Client: My target is a lysozyme inhibitor LprI-like N-terminal domain-containing protein from Paraburkholderia. How does the starting nanobody sit on it?

Target: MAQELDKKFSEIEREVAIGDKDRRANGEPEATPYLKKAQANWKRYRDNQCYARTYEVGPASLRFVEFWDCMARVTRNRLNELTTANED

Starting nanobody: QVQLQESGGGSVQAGGSLKLSCAASGRTISTYAMGWFRQAPGQDREFVATITDAGFPFYADSVKGRFTISRDNAKNTGYLQMNSLKPEDTAVYYCAAFRVIILDGGVIEFYWGQGTQVTVSS

Predicted starting complex, target first:
């Protein structure tokens, strides 16, 4: 969907994977599987939210444009969310 | 770069079925949305169906209930199953792969196939 989001998520995934080595050494559950699940669930949220929004706006002939405008906006918000969380 | 190759077009009688395939190469397509568009003689190219990178389908009203878009990311391929075909469905069908470039204000980057002819005779 957006190359920028995929790149940022991969950076976060690599950082979490480094931390998983320590978690394994300490007998703690790995975090990476939950991070991947969260991103997959976010994609489901994105698609559902944007589809639902097209029924609210208008005639079917405009729904493609409205859907993808929504997809772009929601994806930008997610990128901002991941970037802010990774500022430390 | 992404290269797209359509297949599965042809001639059928009204009420028949066809399944179009769109094989992608050059890059893994799993992070791209895919879509199908069509152009009849003397008409503008029109949207038919799209499917997101997460597998969510979205259809034009004229094909809803008759056409099914799908994708197989392991095969790097998208599909369009066309049932209950009508003469009005006669067109060149184009596969597309696309994504949003959000840092440039939401510009959509498109890659197009060469098209495959579908002819539905009455």
């Amino acid at each position: 969907m957006a190359q920028e989001l995929d790149k940022k998520f991969s950076e976060i995934e690599r950082e979490v994977a480094i931390g998983d080595k320590d978690r394994r050494a300490n007998g703690e559950p790995e975090a990476t599987p939950y991070l991947k699940k969260a991103q997959a669930n976010w994609k489901r949220y994105r698609d559902n939210q944007c589809y639902a929004r097209t029924y609210e706006v208008g005639p079917a002939s405009l729904r493609f444009v409205e859907f993808w405008d929504c997809m772009a906006r929601v994806t930008r918000n997610r990128l901002n969310e991941l970037t802010t969380a990774n500022e430390d | 770069q992404v290269q797209l190759q359509e297949s599965g077009g042809g001639s059928v009688q009204a009420g028949g079925s066809l399944k179009l395939s769109c094989a992608a190469s050059g890059r893994t397509i799993s992070t791209y949305a895919m879509g199908w568009f069509r152009q009849a003689p003397g008409q503008d190219r029109e949207f038919v169906a799209t499917i997101t990178d997460a597998g969510f389908p979205f259809y034009a009203d004229s094909v809803k209930g008759r056409f099914t878009i799908s994708r197989d990311n392991a095969k790097n391929t998208g599909y369009l199953q066309m049932n209950s075909l009508k003469p009005e469905d006669t067109a060149v069908y184009y596969c597309a792969a696309f994504r949003v470039i959000i840092l440039d204000g939401g510009v959509i980057e498109f890659y197009w196939g060469q098209g495959t002819q579908v002819t539905v005779s009455s």

Consultant: It covers a mostly helical surface. Numbering each chain sequentially, its CDR2 residue Asp53 forms salt bridges with target Lys43 and Arg46, while framework Phe37 and Phe47 meet target Phe64. In CDR3, Phe98 rests on target Trp68, and Ile102 reaches target Arg76 and Leu79. All structures and outcomes here are predicted, not measured.

Client: What happens with Thr50 to Tyr, Ala54 to Tyr, Gly105 to Asp and Gly106 to Asp in the nanobody?

Consultant: Thr50 touches target Phe64, Ala54 touches target Lys43, and both glycines graze target Arg76. The modelled interaction gets much weaker, with no reliable placement. The tyrosines may crowd the interface, but no replacement can be singled out.

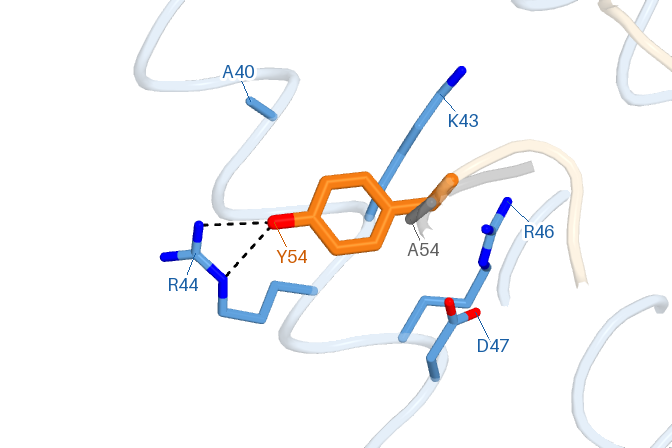
Binder Ala54 to Tyr, old side chain gray and new orange, with target Lys43, Arg46 and Asp47 in blue. Dashes in these pictures mark polar contacts in a single prediction; the text counts only contacts that most of the models share.

Client: And Asp53 to Leu, Arg99 to Gln, Leu103 to Phe and Gly105 to Asn?

Consultant: Asp53 holds its two salt bridges and Gly105 brushes target Arg76; the others lack steady contacts. This is expected to hurt badly, and the pose becomes uncertain. Losing the negative charge beside two positive residues is a plausible cause.

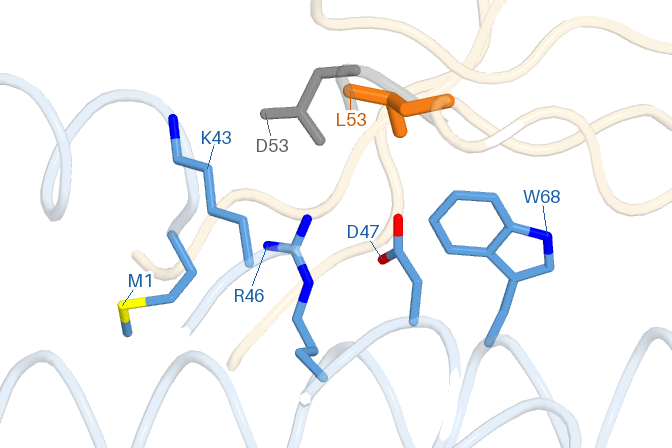
Binder Asp53 to Leu beside target Lys43, Arg46 and Asp47.

Client: What about Phe98 to Leu, Arg99 to Lys, Val100 to Leu and Ile101 to Gly?

Consultant: Phe98 and Val100 contact target Trp68 and Ala72 respectively, Ile101 grazes target Glu4, and Arg99 has no regular partner. Predicted binding falls sharply, leaving no dependable pose. Four consecutive replacements, including a flexible glycine, may reshape CDR3.

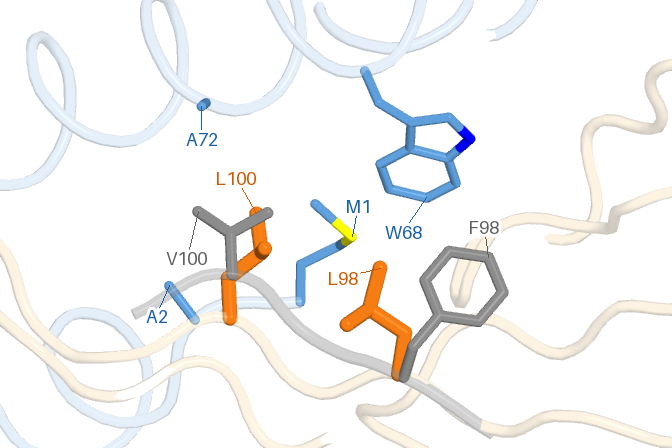
Binder Val100 to Leu and Phe98 to Leu, overlaid on the earlier pose near target Trp68 and Ala72.

Client: How about Ala54 to Ile, Phe98 to Gly, Leu103 to Phe and Gly105 to Arg?

Consultant: The main contacts involved are Ala54 on target Lys43 and Phe98 on target Trp68. The modelled interaction is far weaker, with no clear docking position. Glycine leaves no side chain against the tryptophan, which may contribute.

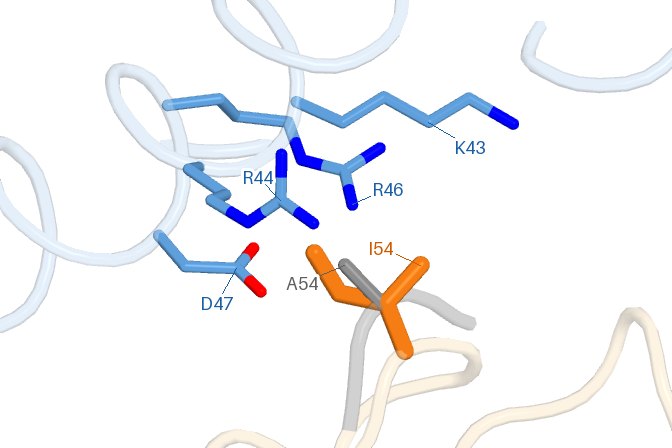
Binder Ala54 to Ile near target Lys43, Arg44 and Asp47.

Client: And Ala33 to Arg with Leu103 to Gln?

Consultant: Ala33, in CDR1, lies against target Trp68; Leu103 makes no lasting contact. The pair is expected to hurt greatly, and no convincing complex emerges. A long, charged arginine probably fits poorly in alanine's space.

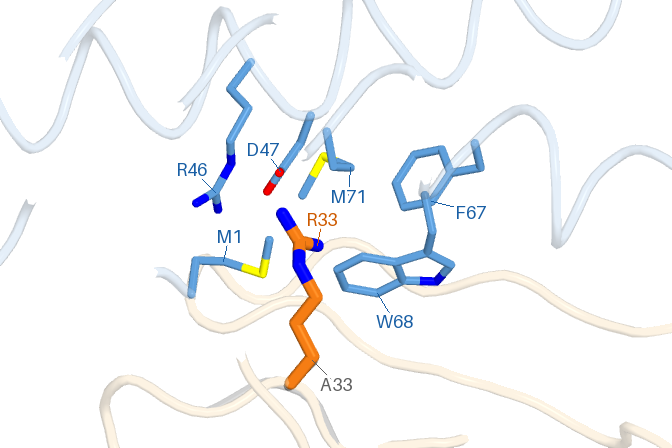
Binder Ala33 to Arg, overlaid on the earlier pose near target Phe67, Trp68 and Met71.

Client: What does Phe98 to Ile do alone?

Consultant: Phe98 leans on target Trp68. The modelled interaction gets stronger, so this variant replaces the start as the working design. Ile98 keeps that contact, while binder Phe58 gains target Phe67 and binder Phe110 gains target Phe64. A smaller, branched hydrophobic group may let the surrounding rings settle closer.

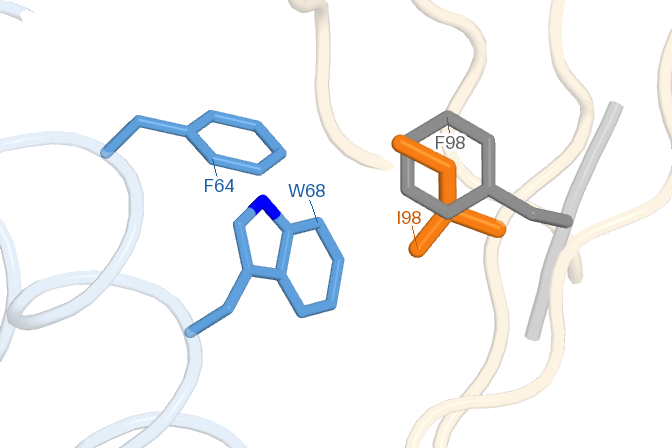
Binder Phe98 to Ile beside target Phe64 and Trp68.

Client: From there, what about Ala54 to Tyr and Phe56 to Pro?

Consultant: Ala54 skims target Lys43, Arg46 and Asp47, and Phe56 covers target Asp47 and Tyr51. Predicted binding is much weaker, with the placement unresolved. Proline removes an aromatic face and constrains the backbone, and tyrosine may be too bulky.

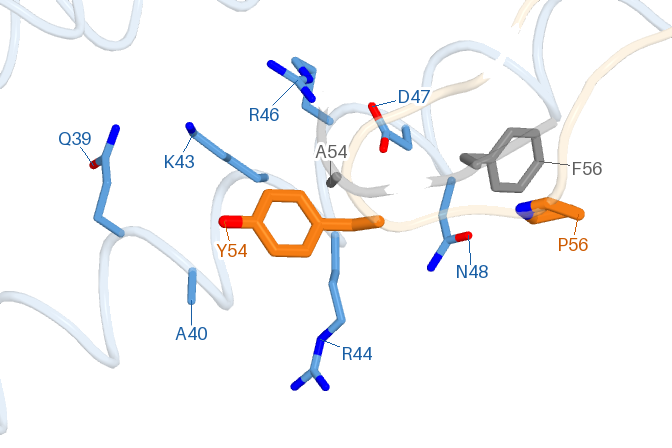
Binder Ala54 to Tyr and Phe56 to Pro, overlaid on the earlier pose near target Lys43 and Asp47.

Client: And Phe56 to Glu with Gly105 to Val?

Consultant: Phe56 has those same partners, and Gly105's backbone hydrogen-bonds to target Arg76. This is expected to hurt severely; no trustworthy pose results. Glutamate could repel target Asp47, and valine could distort the glycine's backbone geometry.

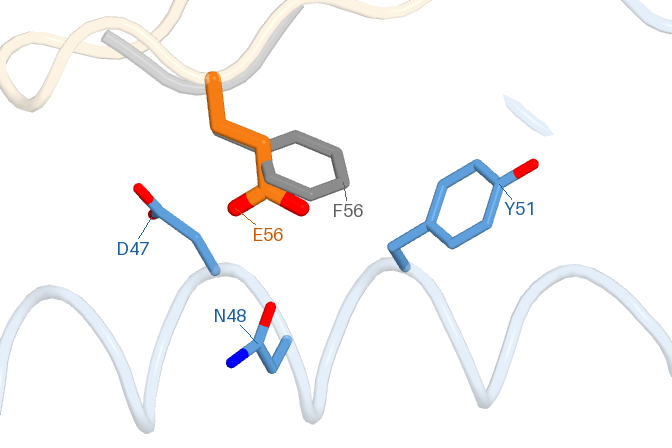
Binder Phe56 to Glu, overlaid on the earlier pose near target Asp47, Asn48 and Tyr51.

Client: What about Thr50 to Ala, with Ile98, Ile101 and Ile108 each to Val?

Consultant: Thr50 grazes target Phe64 and Trp68, Ile98 and Ile108 contact that tryptophan, and Ile101 meets target Ala2. The modelled interaction weakens considerably. Val98 still reaches the tryptophan, but Val101 and Val108 lose steady contact. Target Glu4 gains binder Leu103 but loses its salt bridge with binder Arg99. Shortening several side chains together probably loosens the fit.

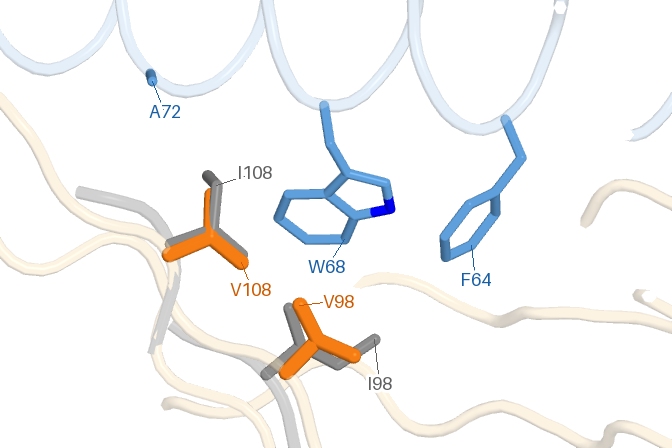
Binder Ile98 to Val and Ile108 to Val near target Phe64, Trp68 and Ala72.

Client: And Asp53 to Tyr alone?

Consultant: Asp53 pairs with target Lys43 and Arg46, though it also sits near the like-charged target Asp6. Predicted binding drops steeply, without a credible pose. This isolates the position, suggesting that a small acid suits it far better than a bulky neutral ring.

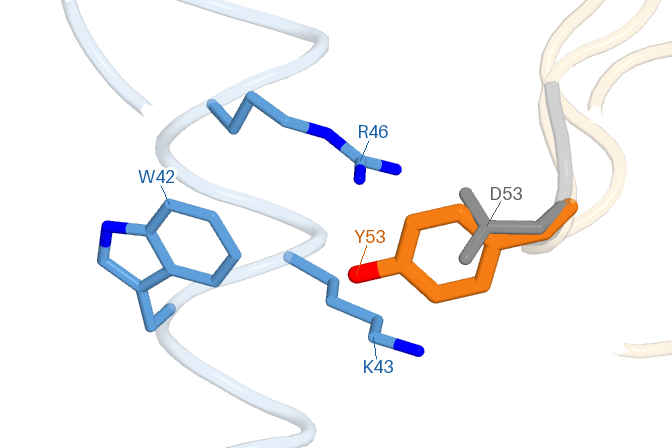
Binder Asp53 to Tyr, overlaid on the earlier pose near target Trp42, Lys43 and Arg46.

Client: How about Thr52 to Val, Ile98 to Leu, Val100 to Glu and Leu103 to Tyr?

Consultant: Thr52 hydrogen-bonds to target Asp47, Ile98 meets target Trp68, and Leu103 meets target Ala2. Val100 nestles among target Trp68, Met71, Ala72 and Thr75. The combination is expected to hurt heavily, and its placement is unclear. Possible causes include removing the hydrogen-bonding hydroxyl and burying a charge in a largely nonpolar patch.

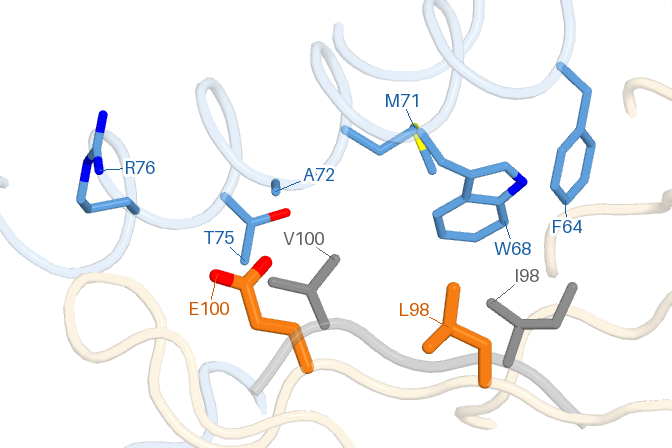
Binder Val100 to Glu and Ile98 to Leu, overlaid on the earlier pose near target Trp68, Met71 and Ala72.

Client: And Arg99 to Glu with Val100 to Ile?

Consultant: Arg99 forms a salt bridge with target Glu4, and Val100 occupies that nonpolar patch. The pair is expected to help and joins the working design. Both new residues touch target Met1, which forms backbone hydrogen bonds with binder Ile100 and Thr31. Binder Asp53 also no longer sits close to target Asp6. Securing the target's N-terminus may outweigh the lost salt bridge, though neither replacement earns the credit alone.

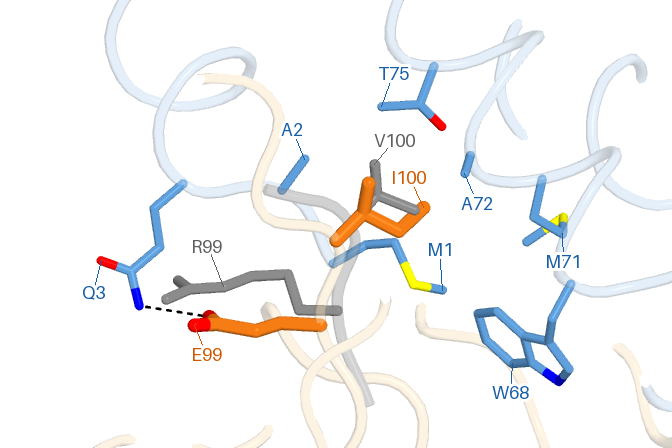
Binder Val100 to Ile and Arg99 to Glu near target Met1, Met71, Ala72 and Thr75.

Client: What about Asp53 to Ala, Ile101 to Thr, Ile102 to Val and Leu103 to Phe?

Consultant: Asp53 has its salt bridges and now touches target Met1. The other three border target Glu4, with Ile102 also contacting target Ala2, Thr75, Arg76 and Leu79. The modelled interaction gets far weaker, with no settled pose. Losing the aspartate is again a likely contributor.

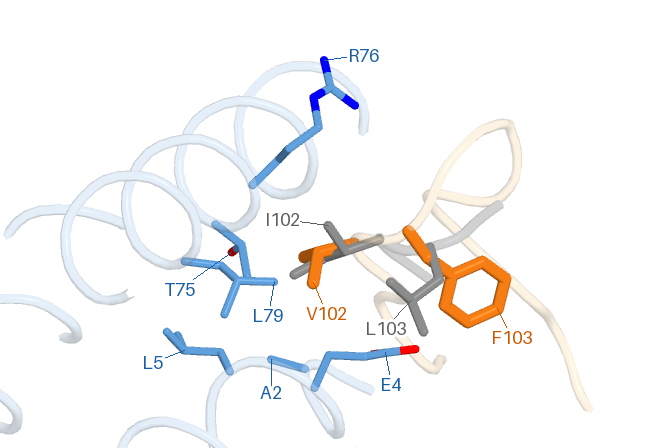
Binder Ile102 to Val and Leu103 to Phe near target Glu4, Arg76 and Leu79.

Client: And Arg27 to Lys, Ala54 to Leu, Gly105 to Asn and Ile108 to Arg?

Consultant: Arg27 brushes target Gln3, Ala54 skims the helix around target Lys43, Gly105 bonds to target Arg76, and Ile108 contacts target Trp68. Predicted binding suffers greatly. Leu54 gains packing and Arg108 makes a salt bridge with target Asp69, but the old contacts at positions 105 and 108 vanish, as do several with target Met1. Those losses apparently dominate.

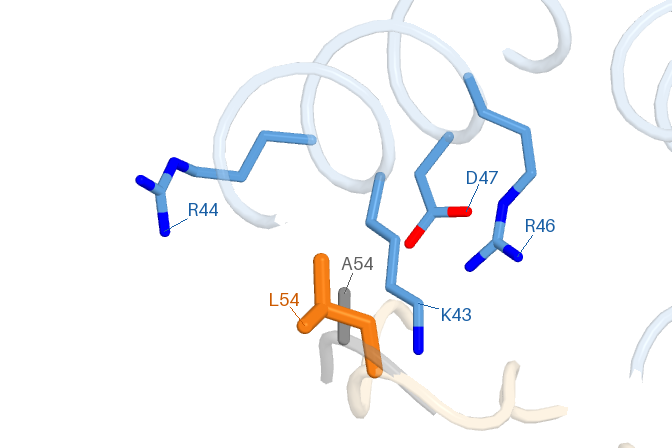
Binder Ala54 to Leu beside target Lys43, Arg44 and Asp47.

Client: What does Ala54 to Ile do by itself?

Consultant: Ala54 only lightly touches target Lys43, Arg46 and Asp47. The modelled interaction is essentially unchanged, so the working design stays. Ile54 lies against target Lys43, Arg44 and Asp47, but binder Ala33 loses target Met1 and binder Thr52 loses target Met71, perhaps cancelling the gain.

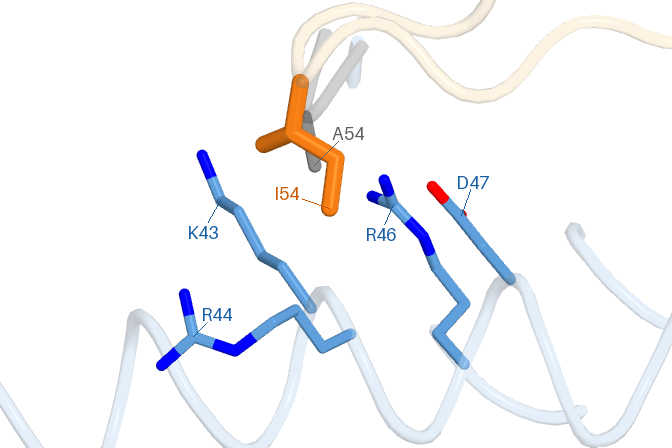
Binder Ala54 to Ile beside target Lys43, Arg44, Arg46 and Asp47.

Client: And Ala54 to Ile with Pro57 to Thr, Ile102 to Leu and Ile108 to Val?

Consultant: Ala54 has those light contacts, Pro57 has no steady partner, and Ile108 meets target Trp68. Ile102 spans target Ala2, Glu4, Thr75, Arg76 and Leu79. The modelled interaction strengthens, and all four are carried forward. Ile54 packs as it does alone, Leu102 and Val108 keep their predecessors' partners, and Thr57 gains none. The contacts do not explain the improvement.

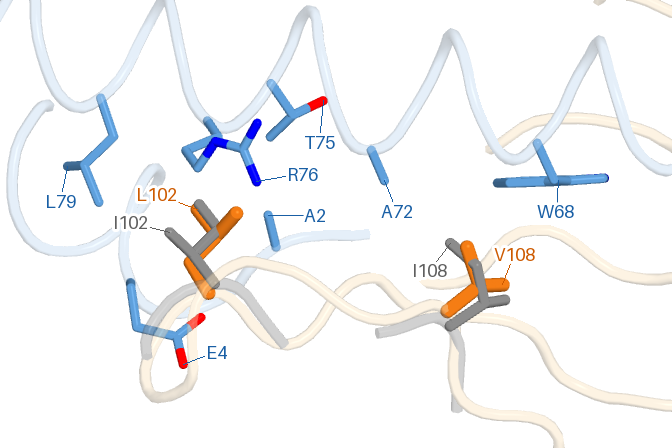
Binder Ile102 to Leu and Ile108 to Val near target Glu4, Trp68, Arg76 and Leu79.

Client: Which design is best overall?

Consultant: That one, with far stronger predicted binding than the start. It carries Ile54, Thr57, Ile98, Glu99, Ile100, Leu102 and Val108.

Its sequence: QVQLQESGGGSVQAGGSLKLSCAASGRTISTYAMGWFRQAPGQDREFVATITDIGFTFYADSVKGRFTISRDNAKNTGYLQMNSLKPEDTAVYYCAAIEIILLDGGVVEFYWGQGTQVTVSS

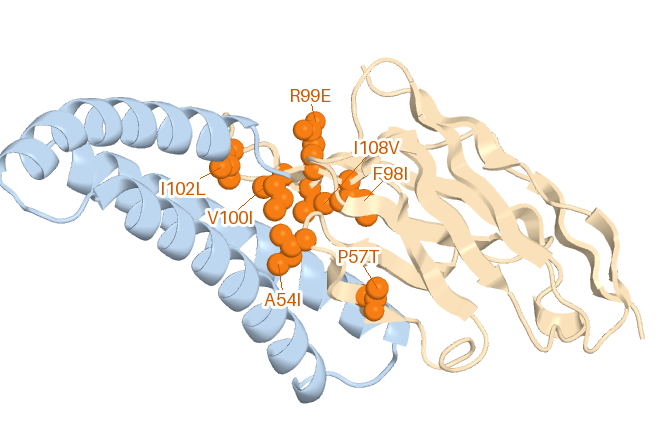
The final complex, target pale blue and binder pale orange, with side chains that differ from the start as orange spheres.

Client: So what does this target want from a binder?

Consultant: The predictions favor a polar anchor beside a broad hydrophobic surface. In CDR2, that means Asp53 facing target Lys43 and Arg46, Thr52's hydroxyl near target Asp47, and aromatic rings at 56 and 58 against target Tyr51 and Phe67. Binder Phe37, Phe47 and Phe110 surround target Phe64, while binder Asp61 pairs with target Arg63.

In CDR3, they favor aliphatic side chains: 98 and 108 on target Trp68, 100 between target Met1 and Met71, and 102 reaching target Leu79. Single replacements support only Asp53 over tyrosine and Ile98 over phenylalanine; the other preferences rest on contacts or combined replacements. With that caution, avoid removing the acid at 53 or the ring at 56, putting charge at 33 or 100, replacing Gly105, or shortening several hydrophobic side chains at once.